# A minibinder against the helical face of DpdK

The surface covered by the binder was a largely hydrophobic helical face, with a tryptophan and acidic residues at one end, strands along one side and a glutamine-bearing loop along the other. It belonged to DpdK, a phospholipase D-like domain-containing protein from Paenibacillus. The 76-residue minibinder lay across it with its second and third helices. All structures and binding outcomes here were computed, not measured.

Target sequence: MSTRYIHSSKSSWEIADLLQSIFLMELLYPSKSIWISSPWISDISVIDNRSNQFVSIEPSWANRQVTLTEVVAKLVEMDTRIIIGLNDTEHNKSFINTLNSRVGESSNLRIIRRALLHAKGLIGDHYYLGGSMNFTFNGISLNEETVFFVEDPAEVAHNRISFINKWGQIE

Starting binder: MNEALELLEELRKKFGGNPLFQILEPLFLRVYRAIADESDDDDDDFDDDDDEKTKEKFDILESLLKFQMRKLEENQ

Computed backbone of the complex, before any changes:
Amino acid sequence: MSTRYIHSSKSSWEIADLLQSIFLMELLYPSKSIWISSPWISDISVIDNRSNQFVSIEPSWANRQVTLTEVVAKLVEMDTRIIIGLNDTEHNKSFINTLNSRVGESSNLRIIRRALLHAKGLIGDHYYLGGSMNFTFNGISLNEETVFFVEDPAEVAHNRISFINKWGQIE
Amino acid sequence: MNEALELLEELRKKFGGNPLFQILEPLFLRVYRAIADESDDDDDDFDDDDDEKTKEKFDILESLLKFQMRKLEENQ
């Protein structure tokens, strides 16, 4: 079993680099399902393609940063099931509207709104990224954050079941 | 030998003790192996499109590894 921790400072390039790497690897070999739990969420830049290193993934990403709603929409198009849990707040409405506009109708995207969500994390088929980070500019760039990364299959499964129970019982 | 494996070995030599790389290395290896397994299942000479898609995936993985090399070097 290996759980690894990253502690960021105000120049938290490590968390941003970790997120970019995870999303690029998902785009190369998608999980069957991805769970994103973030009480506060913004359409943050997650892939830096200003040097065109990743343009072959999607031609419209040429020479610019790529945002979270764009990556989620691409993964949904590639048949990944994505479930996003967030608080039902005015802040989050912009993210929701943008994502729905990019995806349209799809059985592969589900957005779950709750009043008192406190859990945070990103769970793919073989990993769980948890900790204190929201998917917002402050959470990945400005705040001091601690994240942990889990690969142990039993731990990943336990956290996925916890998310499913929290969201499935109220739906 | 695939350029992605050569890049990963270079990263391991330079940054094997780096906590971020220690998280990323097994993810890179899993993705590399998954792409490689897809190419091994493609015995049919009928459709060259599968070979092009596999090469494109390896090219993207190489770009990610080169990006990672630069980020880690910049922050040593």
């Amino acid at each position: 079993m290996s759980t690894r921790y990253i502690h960021s400072s105000k120049s938290s390039w490590e968390i941003a680099d970790l997120l970019q790497s995870i999303f690029l690897m998902e785009l190369l070999y998608p999980s069957k399902s991805i769970w994103i739990s973030s009480p506060w969420i913004s359409d943050i830049s997650v892939i830096d393609n200003r040097s065109n290193q990743f343009v072959s993934i999607e031609p419209s990403w040429a020479n610019r940063q790529v945002t979270l709603t764009e990556v989620v929409a691409k993964l949904v198009e590639m048949d990944t099931r994505i479930i996003i849990g967030l608080n039902d707040t005015e802040h989050n409405k912009s993210f929701i509207n943008t994502l729905n506009s990019r995806v349209g109708e799809s059985s592969n995207l589900r957005i779950i709104r709750r009043a008192l969500l406190h859990a945070k994390g990103l769970i793919g088929d073989h990993y769980y990224l948890g900790g204190s980070m929201n998917f917002t500019f402050n959470g990945i760039s400005l705040n001091e954050e601690t994240v942990f990364f889990v690969e142990d299959p039993a731990e990943v499964a336990h956290n996925r079941i916890s998310f499913i129970n929290k969201w499935g019982q109220i739906e | 030998m695939n350029e992605a494996l050569e890049l990963l070995e270079e990263l391991r030599k330079k940054f094997g003790g780096n906590p971020l790389f220690q998280i990323l290395e097994p993810l890179f290896l899993r993705v590399y192996r998954a792409i490689a397994d897809e190419s091994d299942d493609d015995d049919d000479d009928f459709d060259d499109d599968d070979d092009e898609k596999t090469k494109e995936k390896f090219d993207i993985l190489e770009s990610l590894l080169k990006f990672q090399m630069r980020k880690l070097e910049e922050n040593q």

Each mutant was built from and compared with the reference, the best design up to that point.

## The target's Trp13 patch and helical face

The first mutant combined L20A with R70A and was predicted to bind far worse than the starting design. Binder Leu20, in helix 2, had rested against target Trp13, Glu14, Asp17 and Leu18, while Arg70, in helix 3, had hydrogen-bonded to target Gln53. The mutant could not be placed reliably, and this result alone could not separate the two changes.

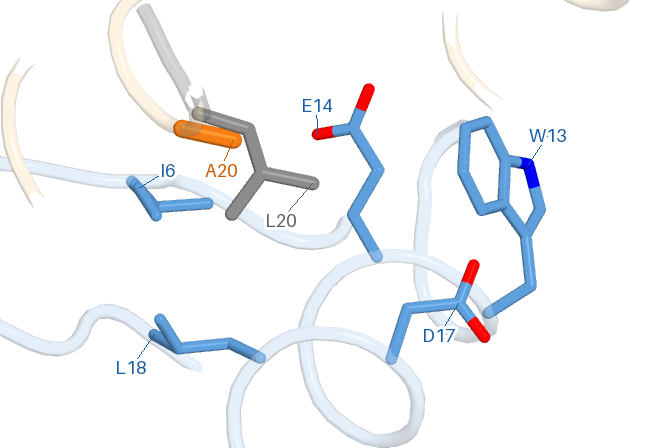
L20A beside target Ile6, Trp13, Glu14, Asp17 and Leu18, with the old side chain gray, the new one orange and target residues blue. Throughout, dashed lines are the polar contacts of just the one model drawn; the text goes by what most predictions agree on, which may be fewer bonds.

K57F, in helix 3, sharply decreased predicted affinity. The lysine had lain against target Leu28, and no dependable binding arrangement emerged with phenylalanine. A rigid ring may have fitted poorly where a flexible chain could bend around the leucine.

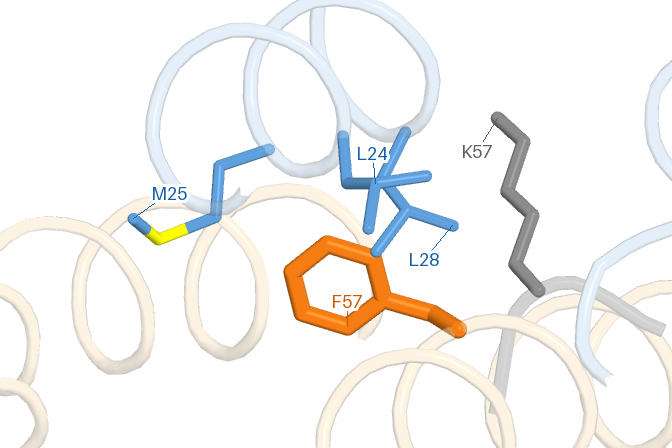
K57F laid onto the earlier design's pose, near target Leu24, Met25 and Leu28.

Q68I, further along helix 3, underperformed in silico. The glutamine's hydrogen bond to target Asp17 gave way to a glancing contact with target Ser21. Binder Leu24 and Leu64 gained packing, but in this design that apparently did not repay depriving the aspartate of a polar partner.

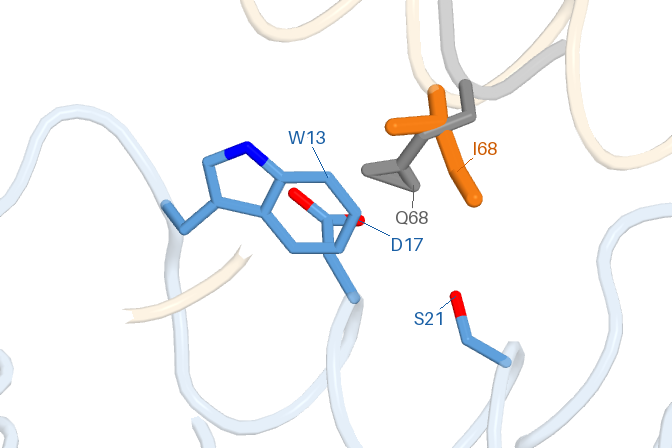
Q68I with target Trp13, Asp17 and Ser21.

L20G was predicted to diminish binding greatly. Glycine offered nothing in place of the leucine's contacts around target Trp13 and Leu18, and the binder's position became uncertain. Its flexibility may also have loosened helix 2.

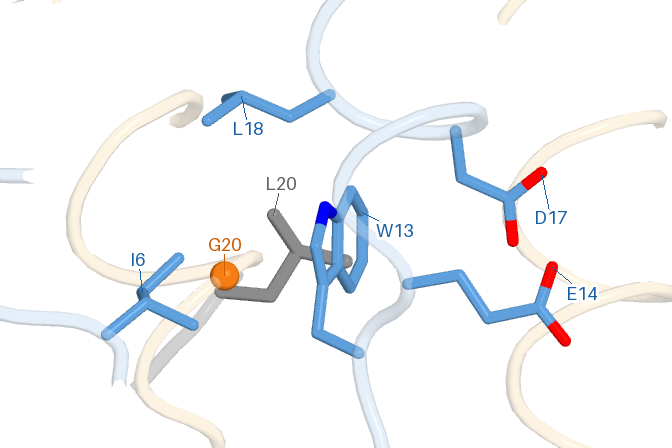
L20G facing target Ile6, Trp13, Glu14, Asp17 and Leu18.

## Between the target's Gln53 loop and Trp13

S63T with K71E, both in helix 3, left predicted affinity about unchanged. Threonine kept the serine's packing against target Gln53 and Phe54 but lost its hydrogen bond to the Gln53 backbone. Glutamate only grazed target Trp13 and Asp17, whereas lysine had leaned on the tryptophan. Neither original interaction appeared essential.

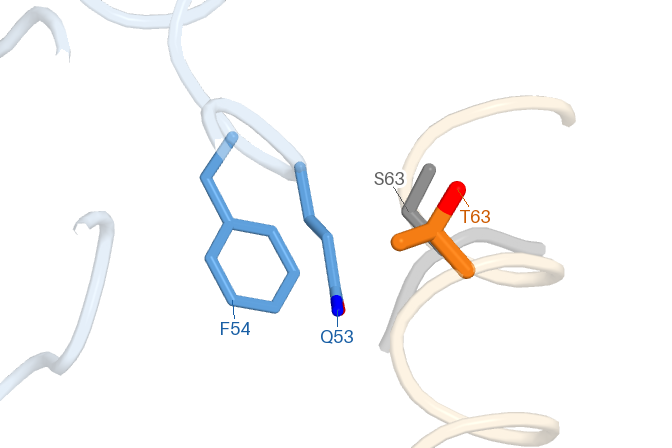
S63T next to target Gln53 and Phe54.

The mutant carrying F67I and R70P was predicted to bind worse. Binder residue 67 shifted from target Gln20 to Gln53 and Phe54, and proline lost the arginine's hydrogen bond to Gln53 without forming a lasting contact. Proline could also have distorted helix 3, although its effect was not isolated.

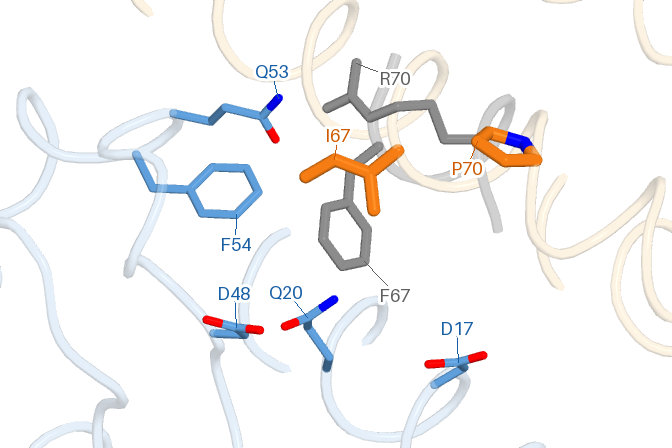
F67I and R70P among target Asp17, Gln20, Asp48, Gln53 and Phe54.

L20A alone underperformed by a wide margin in silico. With the leucine's contacts around target Trp13 and Leu18 removed, there was again no reliable placement. A methyl group was probably too short to span this patch. This change sufficed to explain the first mutant's result, leaving the cost of R70A unknown.

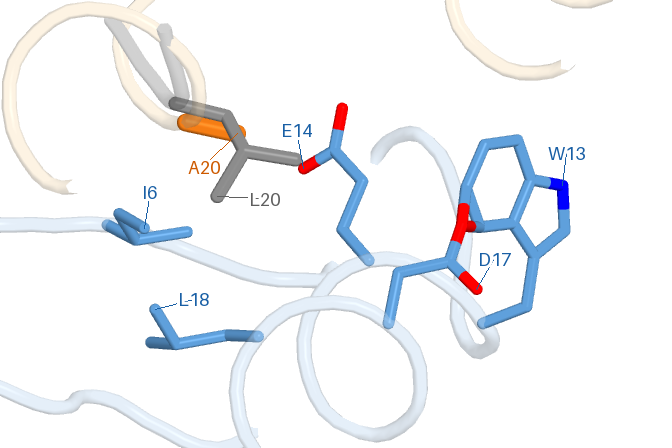
L20A with target Ile6, Trp13, Glu14, Asp17 and Leu18.

S63N was predicted to boost binding and became the reference. Like serine, asparagine hydrogen-bonded to the backbone of target Gln53, and it added a bond to that residue through its own backbone. The longer polar side chain may have seated helix 3 better, since binder Leu64 now reached target Ser21 and binder Leu72 reached target Trp13.

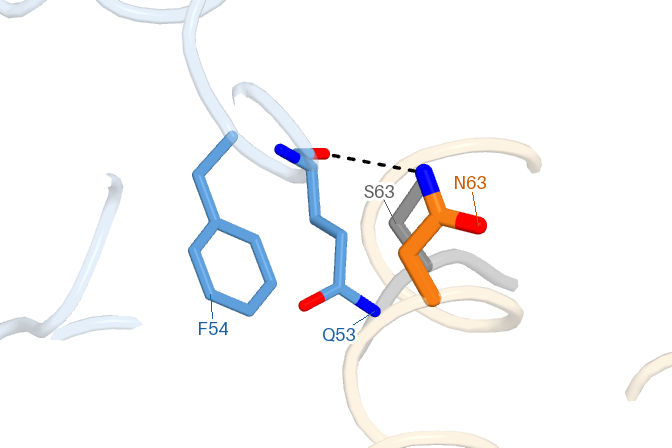
S63N beside target Gln53 and Phe54.

With R70S and L72V added to this reference, predicted affinity decreased steeply. Serine lost the arginine's bond to target Gln53, and valine only brushed target Ser12 and Trp13 where leucine had packed against the tryptophan. Binder Lys71 and Asn75 also left that ring, and binder Gln68 lost its bond to target Asp17. The end of helix 3 seemed to have loosened, though neither change could be blamed individually.

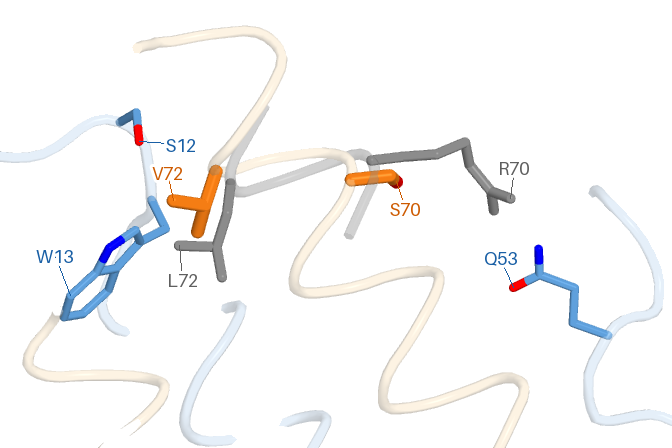
L72V and R70S with target Ser12, Trp13 and Gln53.

L20D was predicted to bind worse. In the reference, the leucine touched target Ile6, Trp13, Glu14, Asp17 and Leu18. Aspartate kept only Trp13 from this group and hydrogen-bonded to target Ser11 and Ser12. These bonds may have partly offset the lost hydrophobic packing, which would fit a milder decline than alanine or glycine caused in the starting design.

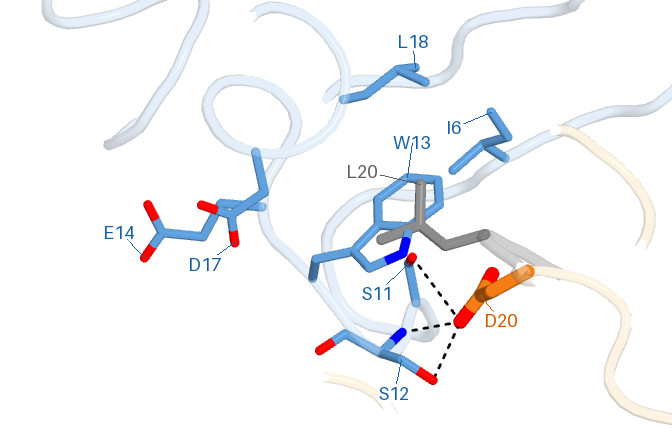
L20D amid target Ile6, Ser11, Ser12, Trp13, Glu14, Asp17 and Leu18.

## The target's Tyr29 edge and Asp17 region

A34M, in helix 2, made no appreciable difference to predicted binding. Methionine met target Tyr29 just as alanine had, and binder Glu38 also settled against the tyrosine. Extra bulk at this edge apparently offered little.

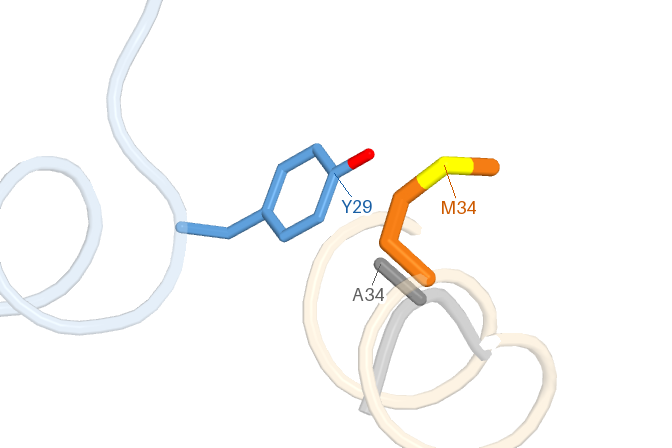
A34M next to target Tyr29.

The mutant with M1S and K71R outperformed the reference in silico and replaced it, carrying S63N along. Binder residue 1, in a loop, had no stable target contact before or after. Arg71 kept the lysine's packing against target Trp13 and added a salt bridge to target Asp17. Arginine suits a site where an aromatic ring adjoins an acid, making K71R the likelier contributor, but it was not tested alone.

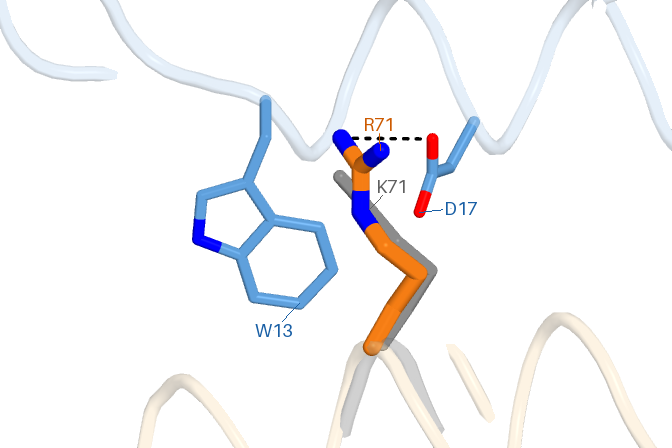
K71R with target Trp13 and Asp17.

F67T with Q68V was predicted to bind about as well as the new reference. Phenylalanine had packed against target Gln20 and Asp48, whereas threonine only skimmed target Gln20, Gln53 and Phe54. Valine gave up the glutamine's bond to target Asp17 and scarcely reached target Ser21. Binder Arg71 now paired with the aspartate, perhaps explaining why this loss was tolerated when Q68I had not been.

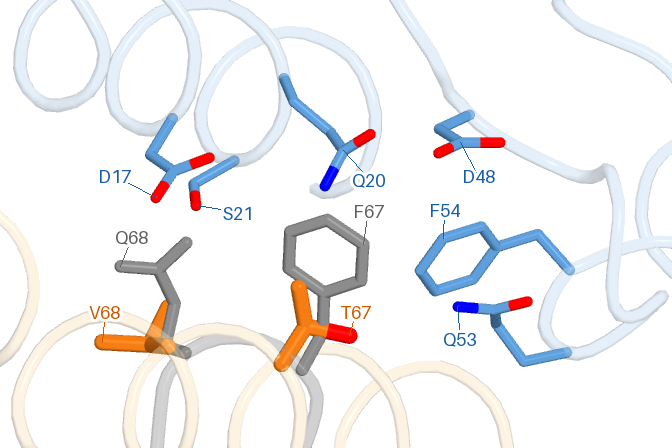
F67T and Q68V among target Asp17, Gln20, Ser21, Asp48, Gln53 and Phe54.

## Binder helix 3 and the interface rim

Predicted affinity held roughly steady with D50G and N75H, both in helix 3. Binder residue 50 made no lasting target contact in either form. Histidine stayed against target Trp13 without the asparagine's hydrogen bond, suggesting that the bond contributed little.

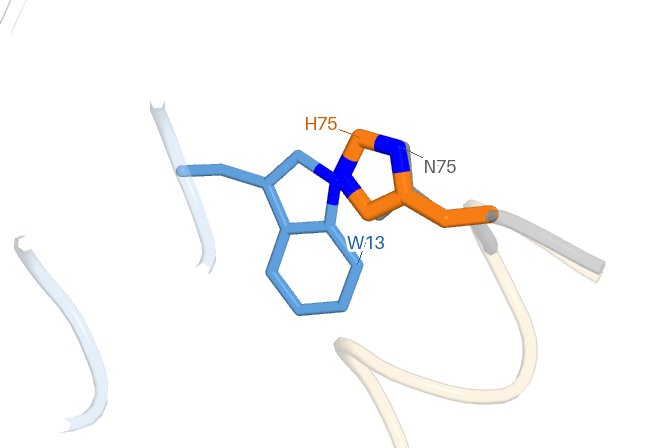
N75H beside target Trp13.

Pairing I60V with N75H also matched the reference in silico. In helix 3, valine retained the isoleucine's contacts with target Leu28 and Ile57 but no longer reached Phe54, while histidine again lay against target Trp13. A smaller branched hydrophobe seemed adequate.

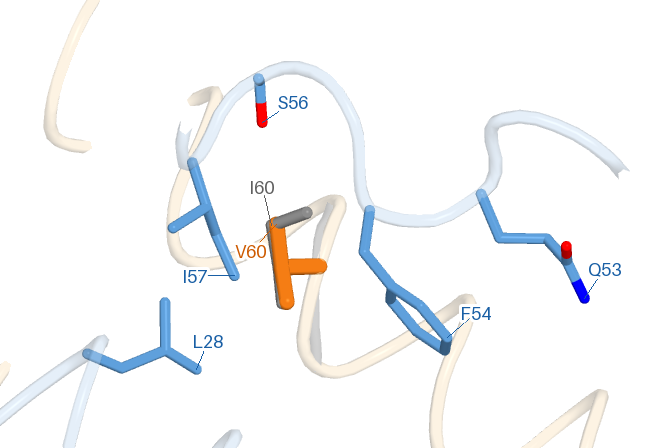
I60V with target Leu28, Gln53, Phe54, Ser56 and Ile57.

F67T alone had little effect on predicted binding. It exchanged the ring's packing against target Gln20 and Asp48 for a hydrogen bond to target Gln53, possibly an even trade. The backbone of binder Asn63 lost its bond to Gln53, as in the F67T/Q68V and I60V/N75H mutants, so that bond alone probably did not explain the benefit of S63N.

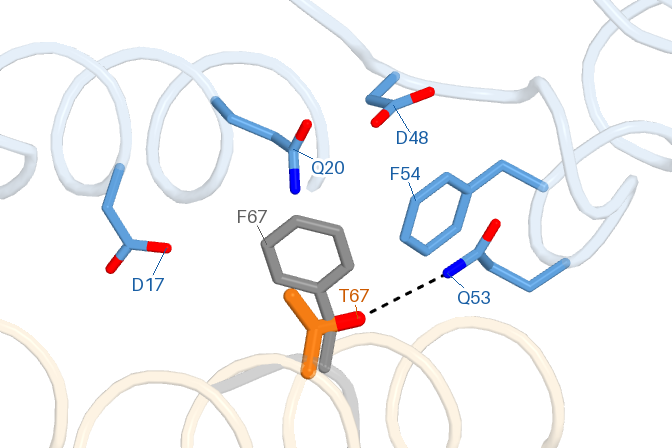
F67T near target Asp17, Gln20, Asp48, Gln53 and Phe54.

The L29Y and N75H mutant performed on a par with the reference in silico. Neither leucine nor tyrosine at position 29 of helix 2 steadily engaged the target. Histidine again kept packing against target Trp13 while giving up the hydrogen bond.

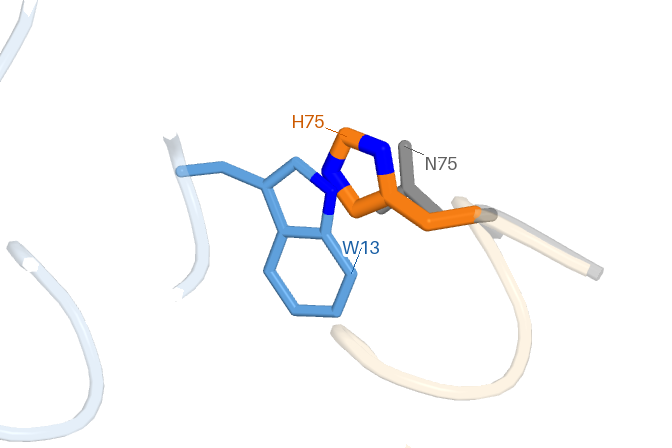
N75H and target Trp13.

E38D with N75H left predicted affinity essentially where it was. Either acid at position 38 of helix 2 made only marginal contact with target Tyr29, so shortening it probably mattered little. Histidine behaved as before at target Trp13, and the reference was retained.

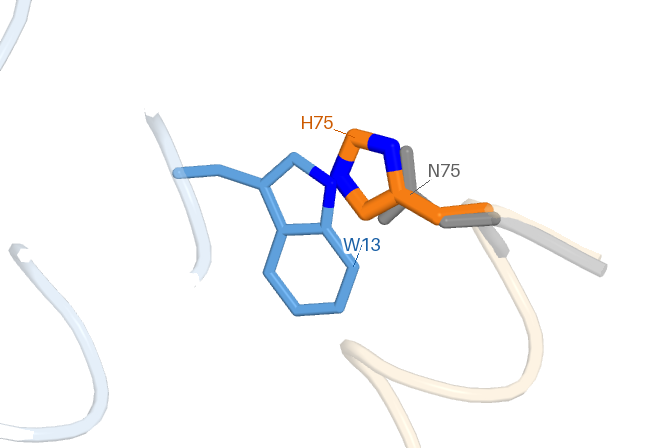
N75H alongside target Trp13.

## The interface as a whole

The best design carried M1S, S63N and K71R. It was predicted to bind far better than the starting binder, with a confidently modelled interface.

Final binder: SNEALELLEELRKKFGGNPLFQILEPLFLRVYRAIADESDDDDDDFDDDDDEKTKEKFDILENLLKFQMRRLEENQ

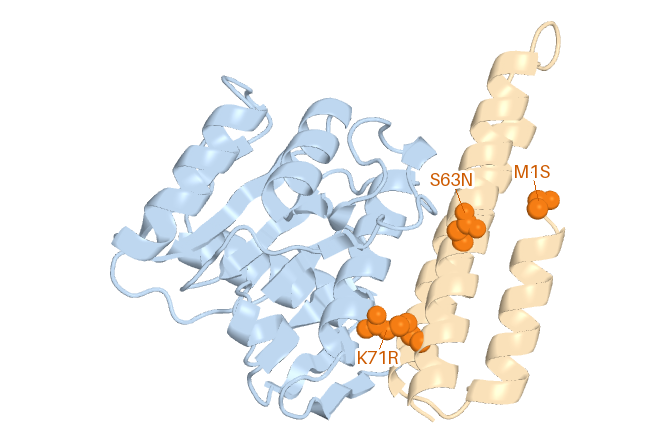
The final complex, with the target pale blue, the binder pale orange and side chains that differ from the start as orange spheres.

The predictions favored a substantial hydrophobic side chain at binder position 20, where leucine covered target Ile6, Trp13 and Leu18. Binder Ile23, Leu24, Leu27, Phe28, Val31, Leu61 and Leu64 supplied much of the remaining nonpolar contact, although none was varied. On helix 3, the predictions favored asparagine at 63 against the target's Gln53 loop and, with M1S present, arginine at 71 beside target Trp13 and Asp17. Keeping a polar partner for that aspartate, from binder position 68 or 71, appeared useful.

The changes to avoid were small or acidic residues at binder position 20 and phenylalanine in place of the flexible Lys57. Binder Arg70 and Leu72 looked safest left alone, though they were changed only in double mutants. The binder had more freedom elsewhere, tolerating methionine at 34, valine at 60, threonine at 67 and histidine at 75, but with no predicted gain in affinity.